The target was a polysaccharide lyase from Rhodobacterales.

Target sequence: MKKFSIVGLFFATTLPSAVLAQNFEIIKPTESSFEVTETEIRVELSQNGCSAGYETACSIDFFQRSEYVSTHSHKHGDRVTYSWEIFVPEDFTYNALGHYLRAVRFLDGSGHSIFNFHLNTEVGYTIGQNTCIGLEGFGEWHLVEVHANWDSTEKKNIKDRTPGEIRVECDGVEVLSRSGRPNIGIDEEVWLALGLIGSTPLADGDNTKVLFRNVSIETQ

Starting minibinder: MKIDISKMTNEEIDDFFSDLYFIIKAKGKISDEELNKLFDEIQGLPPFSPLYKKKVQYLVDNYL

Co-folded model of the target and the binder:
Amino acid sequence: MKKFSIVGLFFATTLPSAVLAQNFEIIKPTESSFEVTETEIRVELSQNGCSAGYETACSIDFFQRSEYVSTHSHKHGDRVTYSWEIFVPEDFTYNALGHYLRAVRFLDGSGHSIFNFHLNTEVGYTIGQNTCIGLEGFGEWHLVEVHANWDSTEKKNIKDRTPGEIRVECDGVEVLSRSGRPNIGIDEEVWLALGLIGSTPLADGDNTKVLFRNVSIETQ
Amino acid sequence: MKIDISKMTNEEIDDFFSDLYFIIKAKGKISDEELNKLFDEIQGLPPFSPLYKKKVQYLVDNYL
Repeated sequence: MKKFSIVGLFFATTLPSAVLAQNFEIIKPTESSFEVTETEIRVELSQNGCSAGYETACSIDFFQRSEYVSTHSHKHGDRVTYSWEIFVPEDFTYNALGHYLRAVRFLDGSGHSIFNFHLNTEVGYTIGQNTCIGLEGFGEWHLVEVHANWDSTEKKNIKDRTPGEIRVECDGVEVLSRSGRPNIGIDEEVWLALGLIGSTPLADGDNTKVLFRNVSIETQ
Repeated sequence: MKIDISKMTNEEIDDFFSDLYFIIKAKGKISDEELNKLFDEIQGLPPFSPLYKKKVQYLVDNYL
């Protein structure tokens, strides 16, 4: 009998931040770089934040990571809506050489970042070459939604089409739409990594404090 | 194949880049480890970086 409803129904649920902490693995360099309250998640990178297990990366190219990585994954054939609200302070600054902070990523099992959002003081909060939230939106809460149809169908020619889809909306405005192509590797899975990661040392005066809230992962 | 991306907009290249990983992976001319490193480098470039087009063109020229 069946399946009557999955195609025709969508139930949106929002989990409290504390419940999401139980379903995520936290990776942080210092105790103060990631804080969870009942209503929000505060994330910050710091110059001296190098937790145990990251010492080699810190010693070569200052790597800072403060992320929730979901314990749930998704794979080929899954339709998922990811959403979060983000608040970037008006005094947010990251001036490290030639790099932006990555601020929410989608990881596969090999550690490859399939899909990244970036923060910087020149453009704002971006996804690929698209602006999600410009600098004028700092100092306010914004809603980000990622709608994915995860697809690992092998595509040997650029002209071939597959069911894969990724759409990004920022405050209800579509800023990216990729369709007709695979978006994960064969036999790969995808995890959400919410937070911040930087690949270069913080400059003096950098302020990377960012807030998240209302994080949701909904499979259809 | 001799695809020249110099006339594409950043959005067109971004869309093409998302495809490129899976096509190169399927051709098998490069290990997964090396491919992941090259793609991570490109994904780590700032938005609108002048290097972005050059690095994507390198992938096309050498592995597509």

All structures and outcomes here were computed predictions; nothing was measured at the bench.

The first variant introduced D15Q and P46Y into the starting binder, the initial reference. Binder Asp15 had formed a salt bridge and a backbone hydrogen bond with target Arg181, while Pro46 lay against target Gly98 and Tyr100. The pair was expected to weaken the complex. No reliable pose emerged, so lost charge and added bulk were only possible explanations.

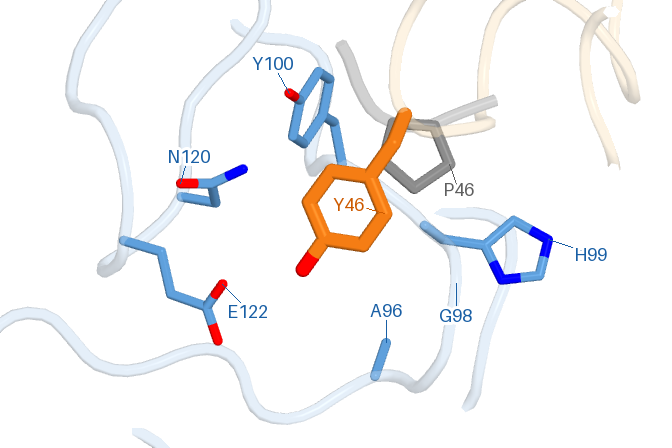
P46Y near target Gly98, His99 and Tyr100, with the old side chain gray, the new one orange and target residues blue. Dashes in these pictures mark polar contacts in a single prediction; a bond that most other predictions lack is treated as absent in the text.

N10D and D14N altered the binder's first helix, where Asn10 touched target Gln129, and Asp14 met target Gly128 and Gln129 and paired with Arg178. Taken together, they appeared to disfavor binding in the prediction. The pose was uncertain, but neutralizing Asp14 plausibly cost its salt bridge.

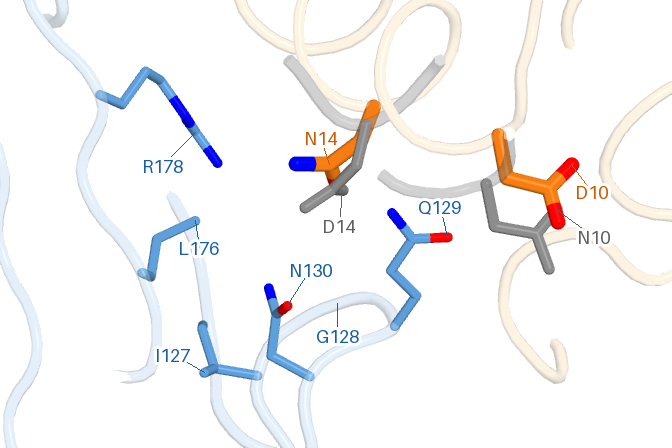
N10D and D14N beside target Gly128, Gln129 and Arg178.

F39K replaced a second-helix phenylalanine that only grazed target His112. This variant was predicted to bind about as avidly as the reference and was not kept. Lys39 hydrogen-bonded to the backbone of target Ser113 as binder Gln43 lost that bond, and binder Asp15 gained a salt bridge to target Arg178. The changes may have roughly cancelled.

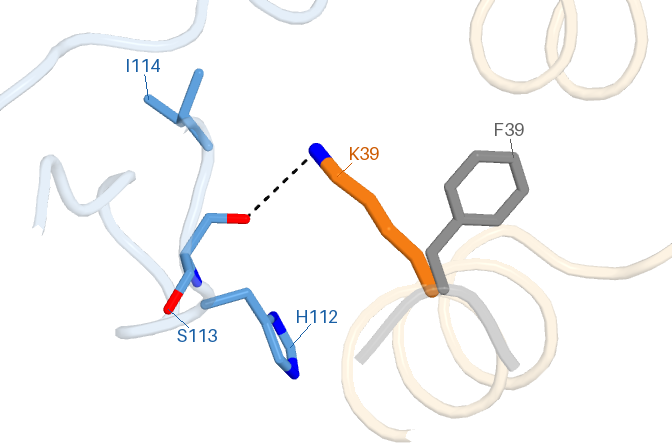
F39K beside target His112, Ser113 and Ile114.

D19E and D40N came next. Binder Asp19 had paired with target Lys155 and touched Arg181, while Asp40 hydrogen-bonded to target His112. With both replacements, the modelled association seemed to improve, and this variant became the reference. Glu19 kept the same partners, Asn40 contacted target Phe63 and hydrogen-bonded to Arg102, and binder Asp15 gained a salt bridge to target Arg178, although binder Asn10 left target Gln129. Either the longer acid or the neutral amide could have been responsible.

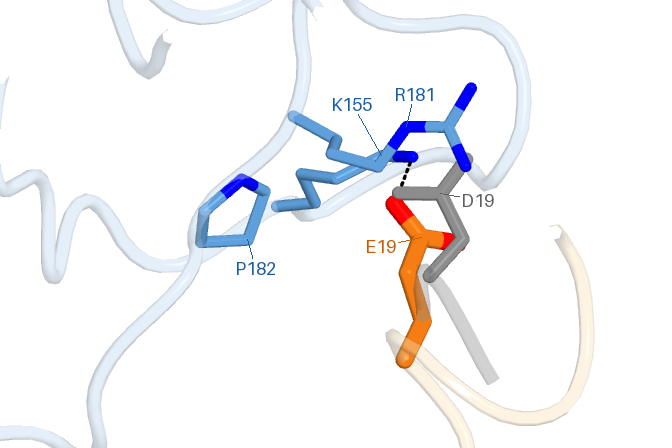
D19E with target Lys155, Arg181 and Pro182.

Q43N shortened a second-helix glutamine that rested on target Arg102, hydrogen-bonded to the Ser113 backbone and used its own backbone to bond with His118. This replacement was expected to weaken the complex greatly. The binder could not be placed with confidence. Since the amide was retained, the extra reach of glutamine probably mattered.

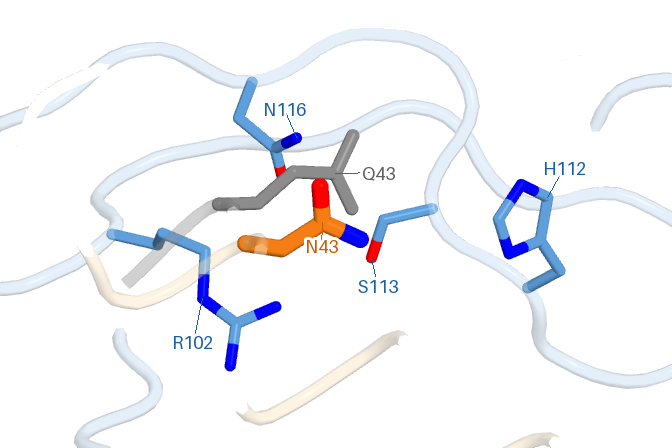
Q43N among target Arg102, Ser113 and Asn116.

E19D was combined with N36R. Binder Glu19 had contacted target Lys155 and Arg181; Asn36, in the second helix, hydrogen-bonded to the side chain and backbone of target Ser110 and touched His112. As a pair, the replacements appeared to strongly disfavor predicted binding. No dependable pose resulted. A long, charged arginine may have been unable to copy asparagine's close bonding, though the shortened acid could also have contributed.

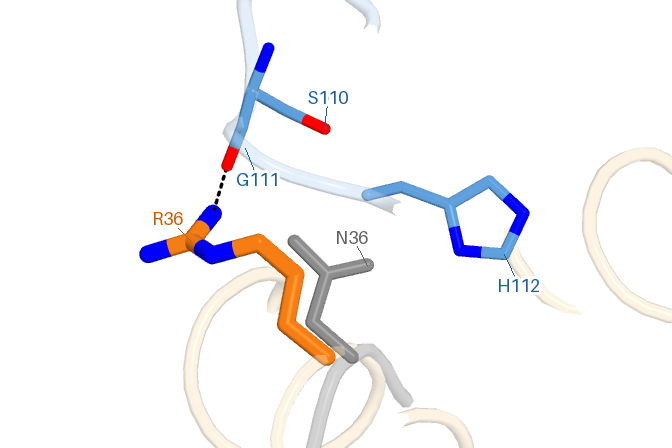
N36R next to target Ser110, Gly111 and His112.

G44D and P46D put acids at the end of the second helix and in the following loop. Binder Gly44 had shared a backbone hydrogen bond with target Tyr100, and Pro46 touched target Gly98 and Tyr100. The variant was predicted to bind less avidly than the reference. Its placement was unresolved, but burying carboxylates in such a close contact may have been costly.

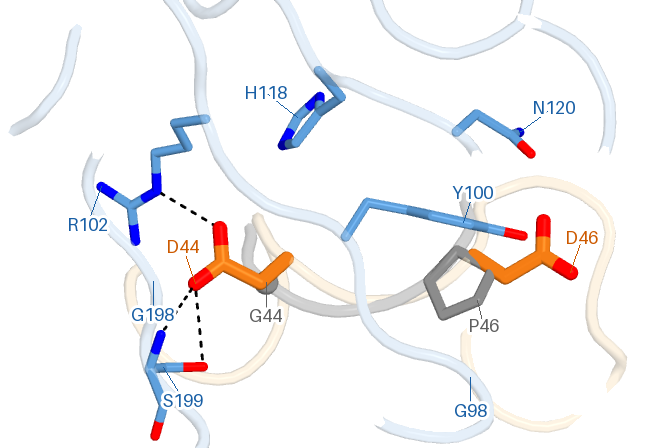
G44D and P46D near target Gly98, Tyr100 and Ser199.

E19D was then paired with G44H, changing the acid facing target Lys155 and the glycine bonded to target Tyr100. With these, the computed association seemed to deteriorate. His44 kept the backbone bond, touched target Phe63, Gly198 and Ser199, and hydrogen-bonded to Arg102. Asp19 paired with target Arg181 instead of Lys155, and binder Ser18 lost target Arg178. The added contacts apparently did not offset crowding at position 44 or the changes along the first helix.

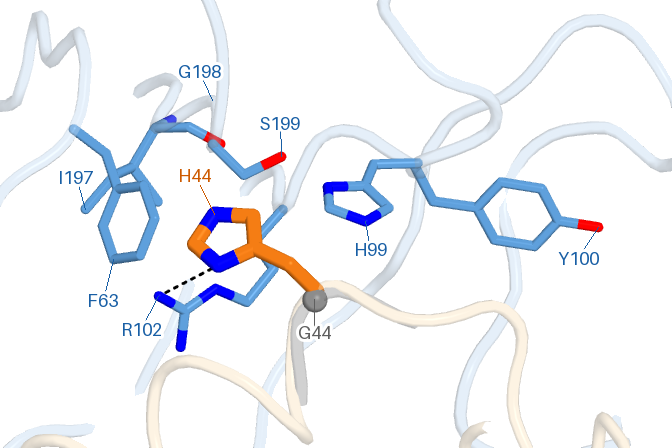
G44H among target Phe63, Tyr100, Arg102 and Ser199.

K25H and Q43W replaced a first-helix lysine salt-bridged to target Glu188 and the glutamine reaching target Ser113. They were expected to weaken the complex considerably. The model gave no trustworthy pose. Tryptophan may have been too bulky for glutamine's site, and a mostly neutral histidine would be a poor partner for glutamate.

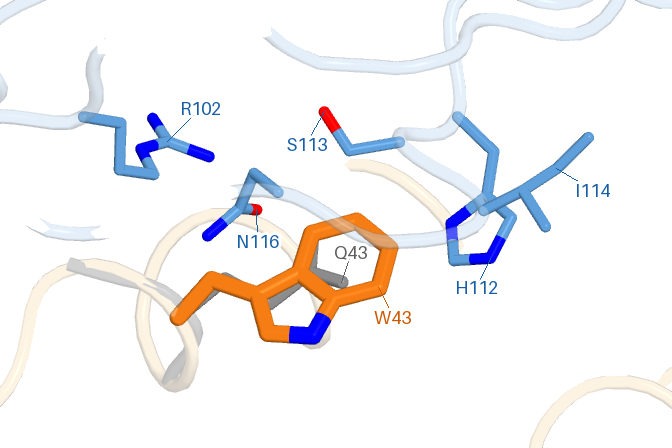
Q43W, overlaid on the reference pose, near target Arg102, His112 and Ser113.

N36Y and Q43A exchanged the binder amides that hydrogen-bonded to target Ser110 and Ser113, respectively. Taken jointly, they appeared to disfavor binding in the model. New contacts could not be assigned, but alanine has no side-chain hydrogen bond to offer, and tyrosine probably held its polar group too far out.

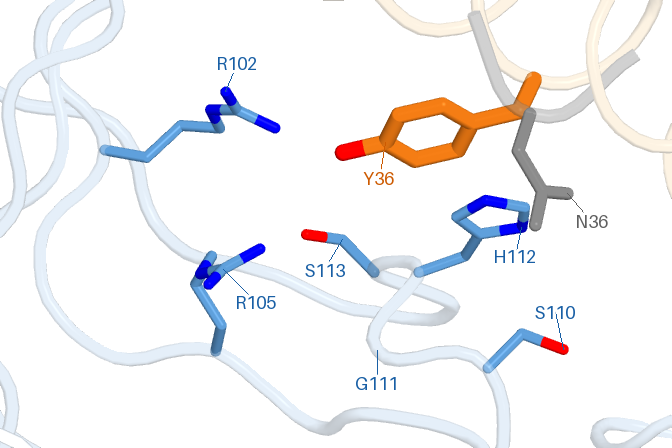
N36Y near target Arg105, Ser110 and His112.

D15T and Y21H changed the first helix, where Asp15 bridged target Arg178 and Arg181, and Tyr21 leaned on target His112. This binder was predicted to bind far less avidly than the reference, and its pose was unreliable. As with D15Q, losing the acid was a plausible cause, though neither variant isolated it.

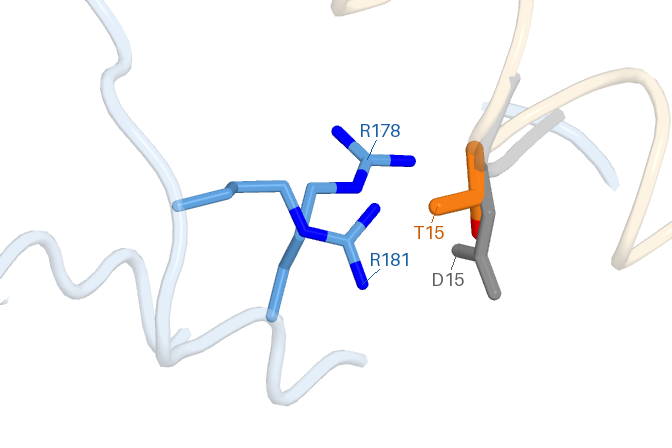
D15T, superimposed on the reference pose, with target Arg178 and Arg181.

F22M and F48D removed two aromatic rings. Phe22, in the first helix, had covered target Asn183, Ile184 and Gly185, and the loop's Phe48 lay over target Gly128 and Gln129. With this pair, the predicted association seemed to deteriorate sharply. No clear pose emerged; flat rings probably suited those surfaces better than a flexible or charged side chain.

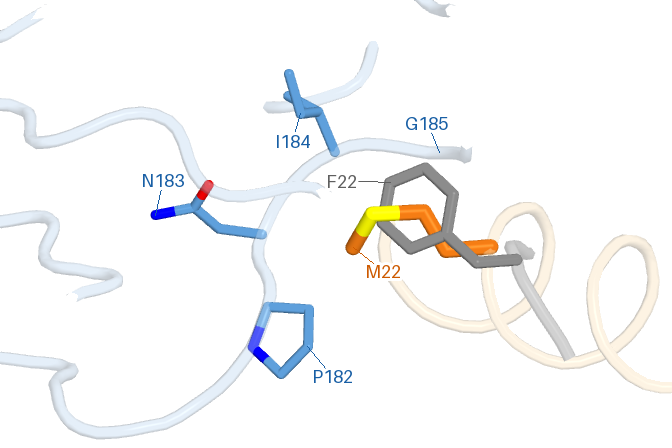
F22M beside target Asn183, Ile184 and Gly185.

P46A changed only the loop proline resting on target Gly98 and Tyr100. It was expected to strengthen the complex greatly and joined D19E and D40N in the reference. Ala46 kept both contacts and added a backbone-to-backbone hydrogen bond with target Gly98, while the backbone of binder Gly44 bonded to target Ser199. Proline lacks an amide hydrogen, so supplying one probably helped. Tyrosine and aspartate had supplied it too, but their bulk, charge or accompanying replacements may have outweighed it.

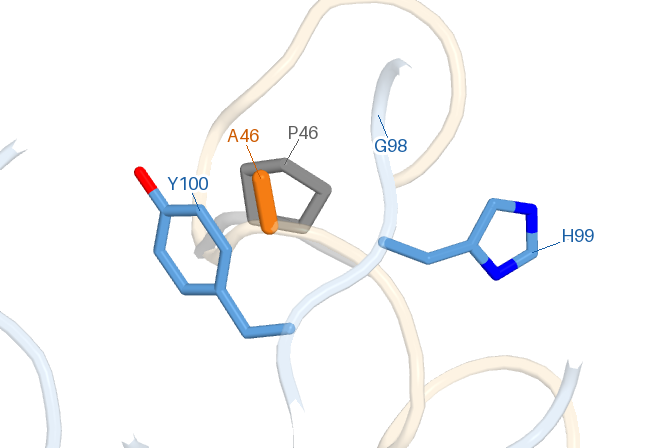
P46A with target Gly98, His99 and Tyr100.

S18D and F22L followed. Binder Ser18 had touched target Arg178 and hydrogen-bonded to Arg181, while Phe22 covered target Asn183 through Gly185. Together they appeared to disfavor modelled binding heavily, leaving no credible pose. Leucine may have covered less surface than the ring, or aspartate may have fitted poorly among the binder's neighboring acids.

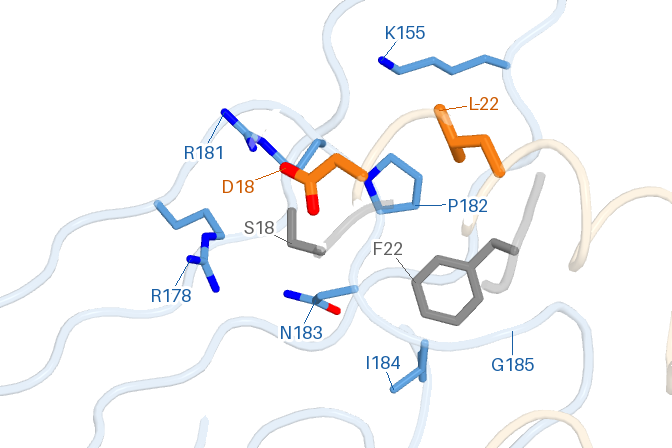
S18D and F22L, laid onto the reference pose, near target Arg178, Arg181 and Ile184.

G44D returned alongside L45A. The backbone of binder Gly44 had bonded to target Tyr100 and Ser199, and Leu45 sat against target His99. The variant was predicted to bind much less avidly than the reference. Asp44 kept the Tyr100 bond, touched His99 and hydrogen-bonded to Ser199, and binder Tyr21 gained a bond to target Ser110. However, Ala45 only brushed target Gly98 and His99, and binder Ala46 no longer nestled against Gly98. Looser loop packing may have outweighed the new polar contacts.

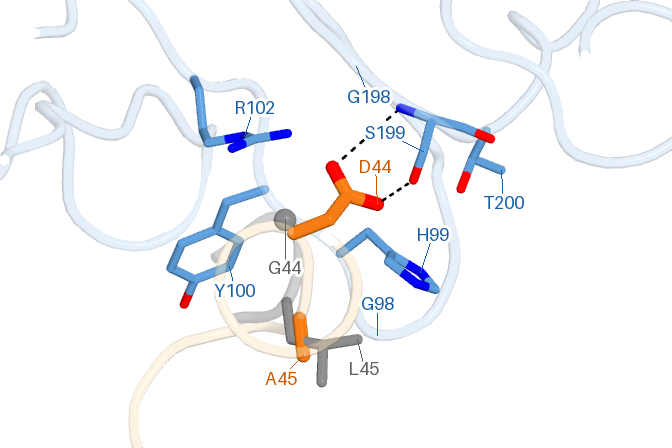
G44D and L45A near target His99, Tyr100 and Ser199.

I23E and S31T changed a first-helix residue and a loop residue, neither in consistent contact with the target in the reference. With them, the computed association seemed to improve, and both were kept. Neither new side chain made a lasting contact, but binder Asp14 gained contact with target Gly128 and a backbone hydrogen bond to Arg178, and binder Glu19 formed a salt bridge with target Arg181. The effect was presumably indirect; the contacts did not show how it arose.

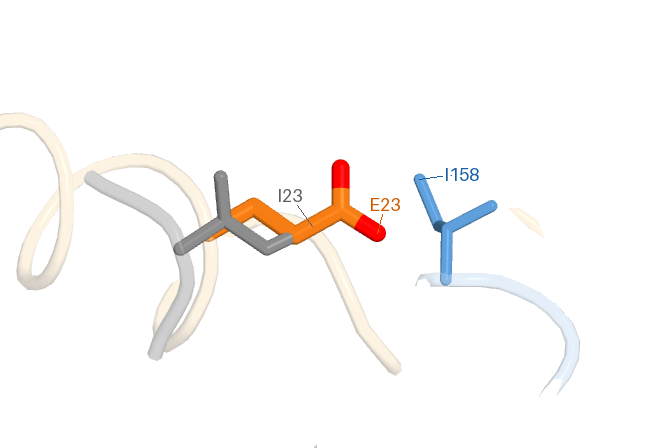
I23E with target Ile158.

D14R and P47S replaced the acid engaging target Gly128, Gln129 and Arg178, and the loop proline lying against target Tyr100 and His118. They were expected to weaken the complex severely. The pose was indeterminate, but Arg14 would probably repel target Arg178, and serine may have sacrificed the proline's packing and rigidity.

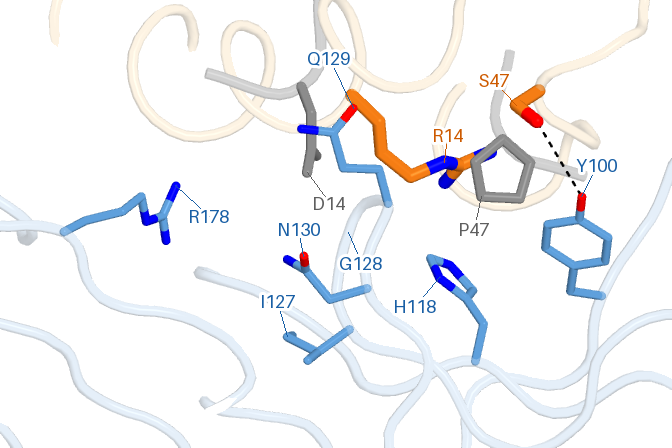
D14R and P47S with target Tyr100, His118, Gln129 and Arg178.

The best design carried D19E, I23E, S31T, D40N and P46A. Its interface was confidently modelled, and it was predicted to bind far better than the starting binder.

Final sequence: MKIDISKMTNEEIDDFFSELYFEIKAKGKITDEELNKLFNEIQGLAPFSPLYKKKVQYLVDNYL

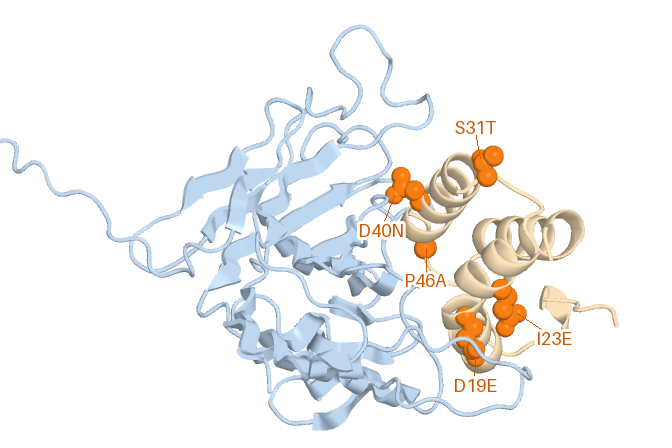
The whole final complex, with the target pale blue, the binder pale orange and side chains that differ from the start as orange spheres.

Overall, the predictions favored acids at binder positions 14, 15 and 19, facing target Arg178 and Arg181, with glutamate at 19. They favored aromatic rings at 21, 22 and 48, against target His112, Asn183 through Gly185, and Gly128 and Gln129, respectively. In the second helix they preferred neutral amides: Asn36 for target Ser110, Asn40 for target Arg102, and Gln43 for the target's Ser113 backbone. Along target Gly98 through Tyr100, they favored a close-fitting binder stretch of Gly44, Leu45, Ala46 and Pro47.

The clearest evidence supported a full-length glutamine at 43 and a small residue with a free backbone amide at 46; the other preferences rested on paired replacements. The predictions argued against neutralizing or reversing the first helix's interface acids, removing those aromatic rings, and enlarging positions 36 or 44, even where a larger side chain at 44 added contacts.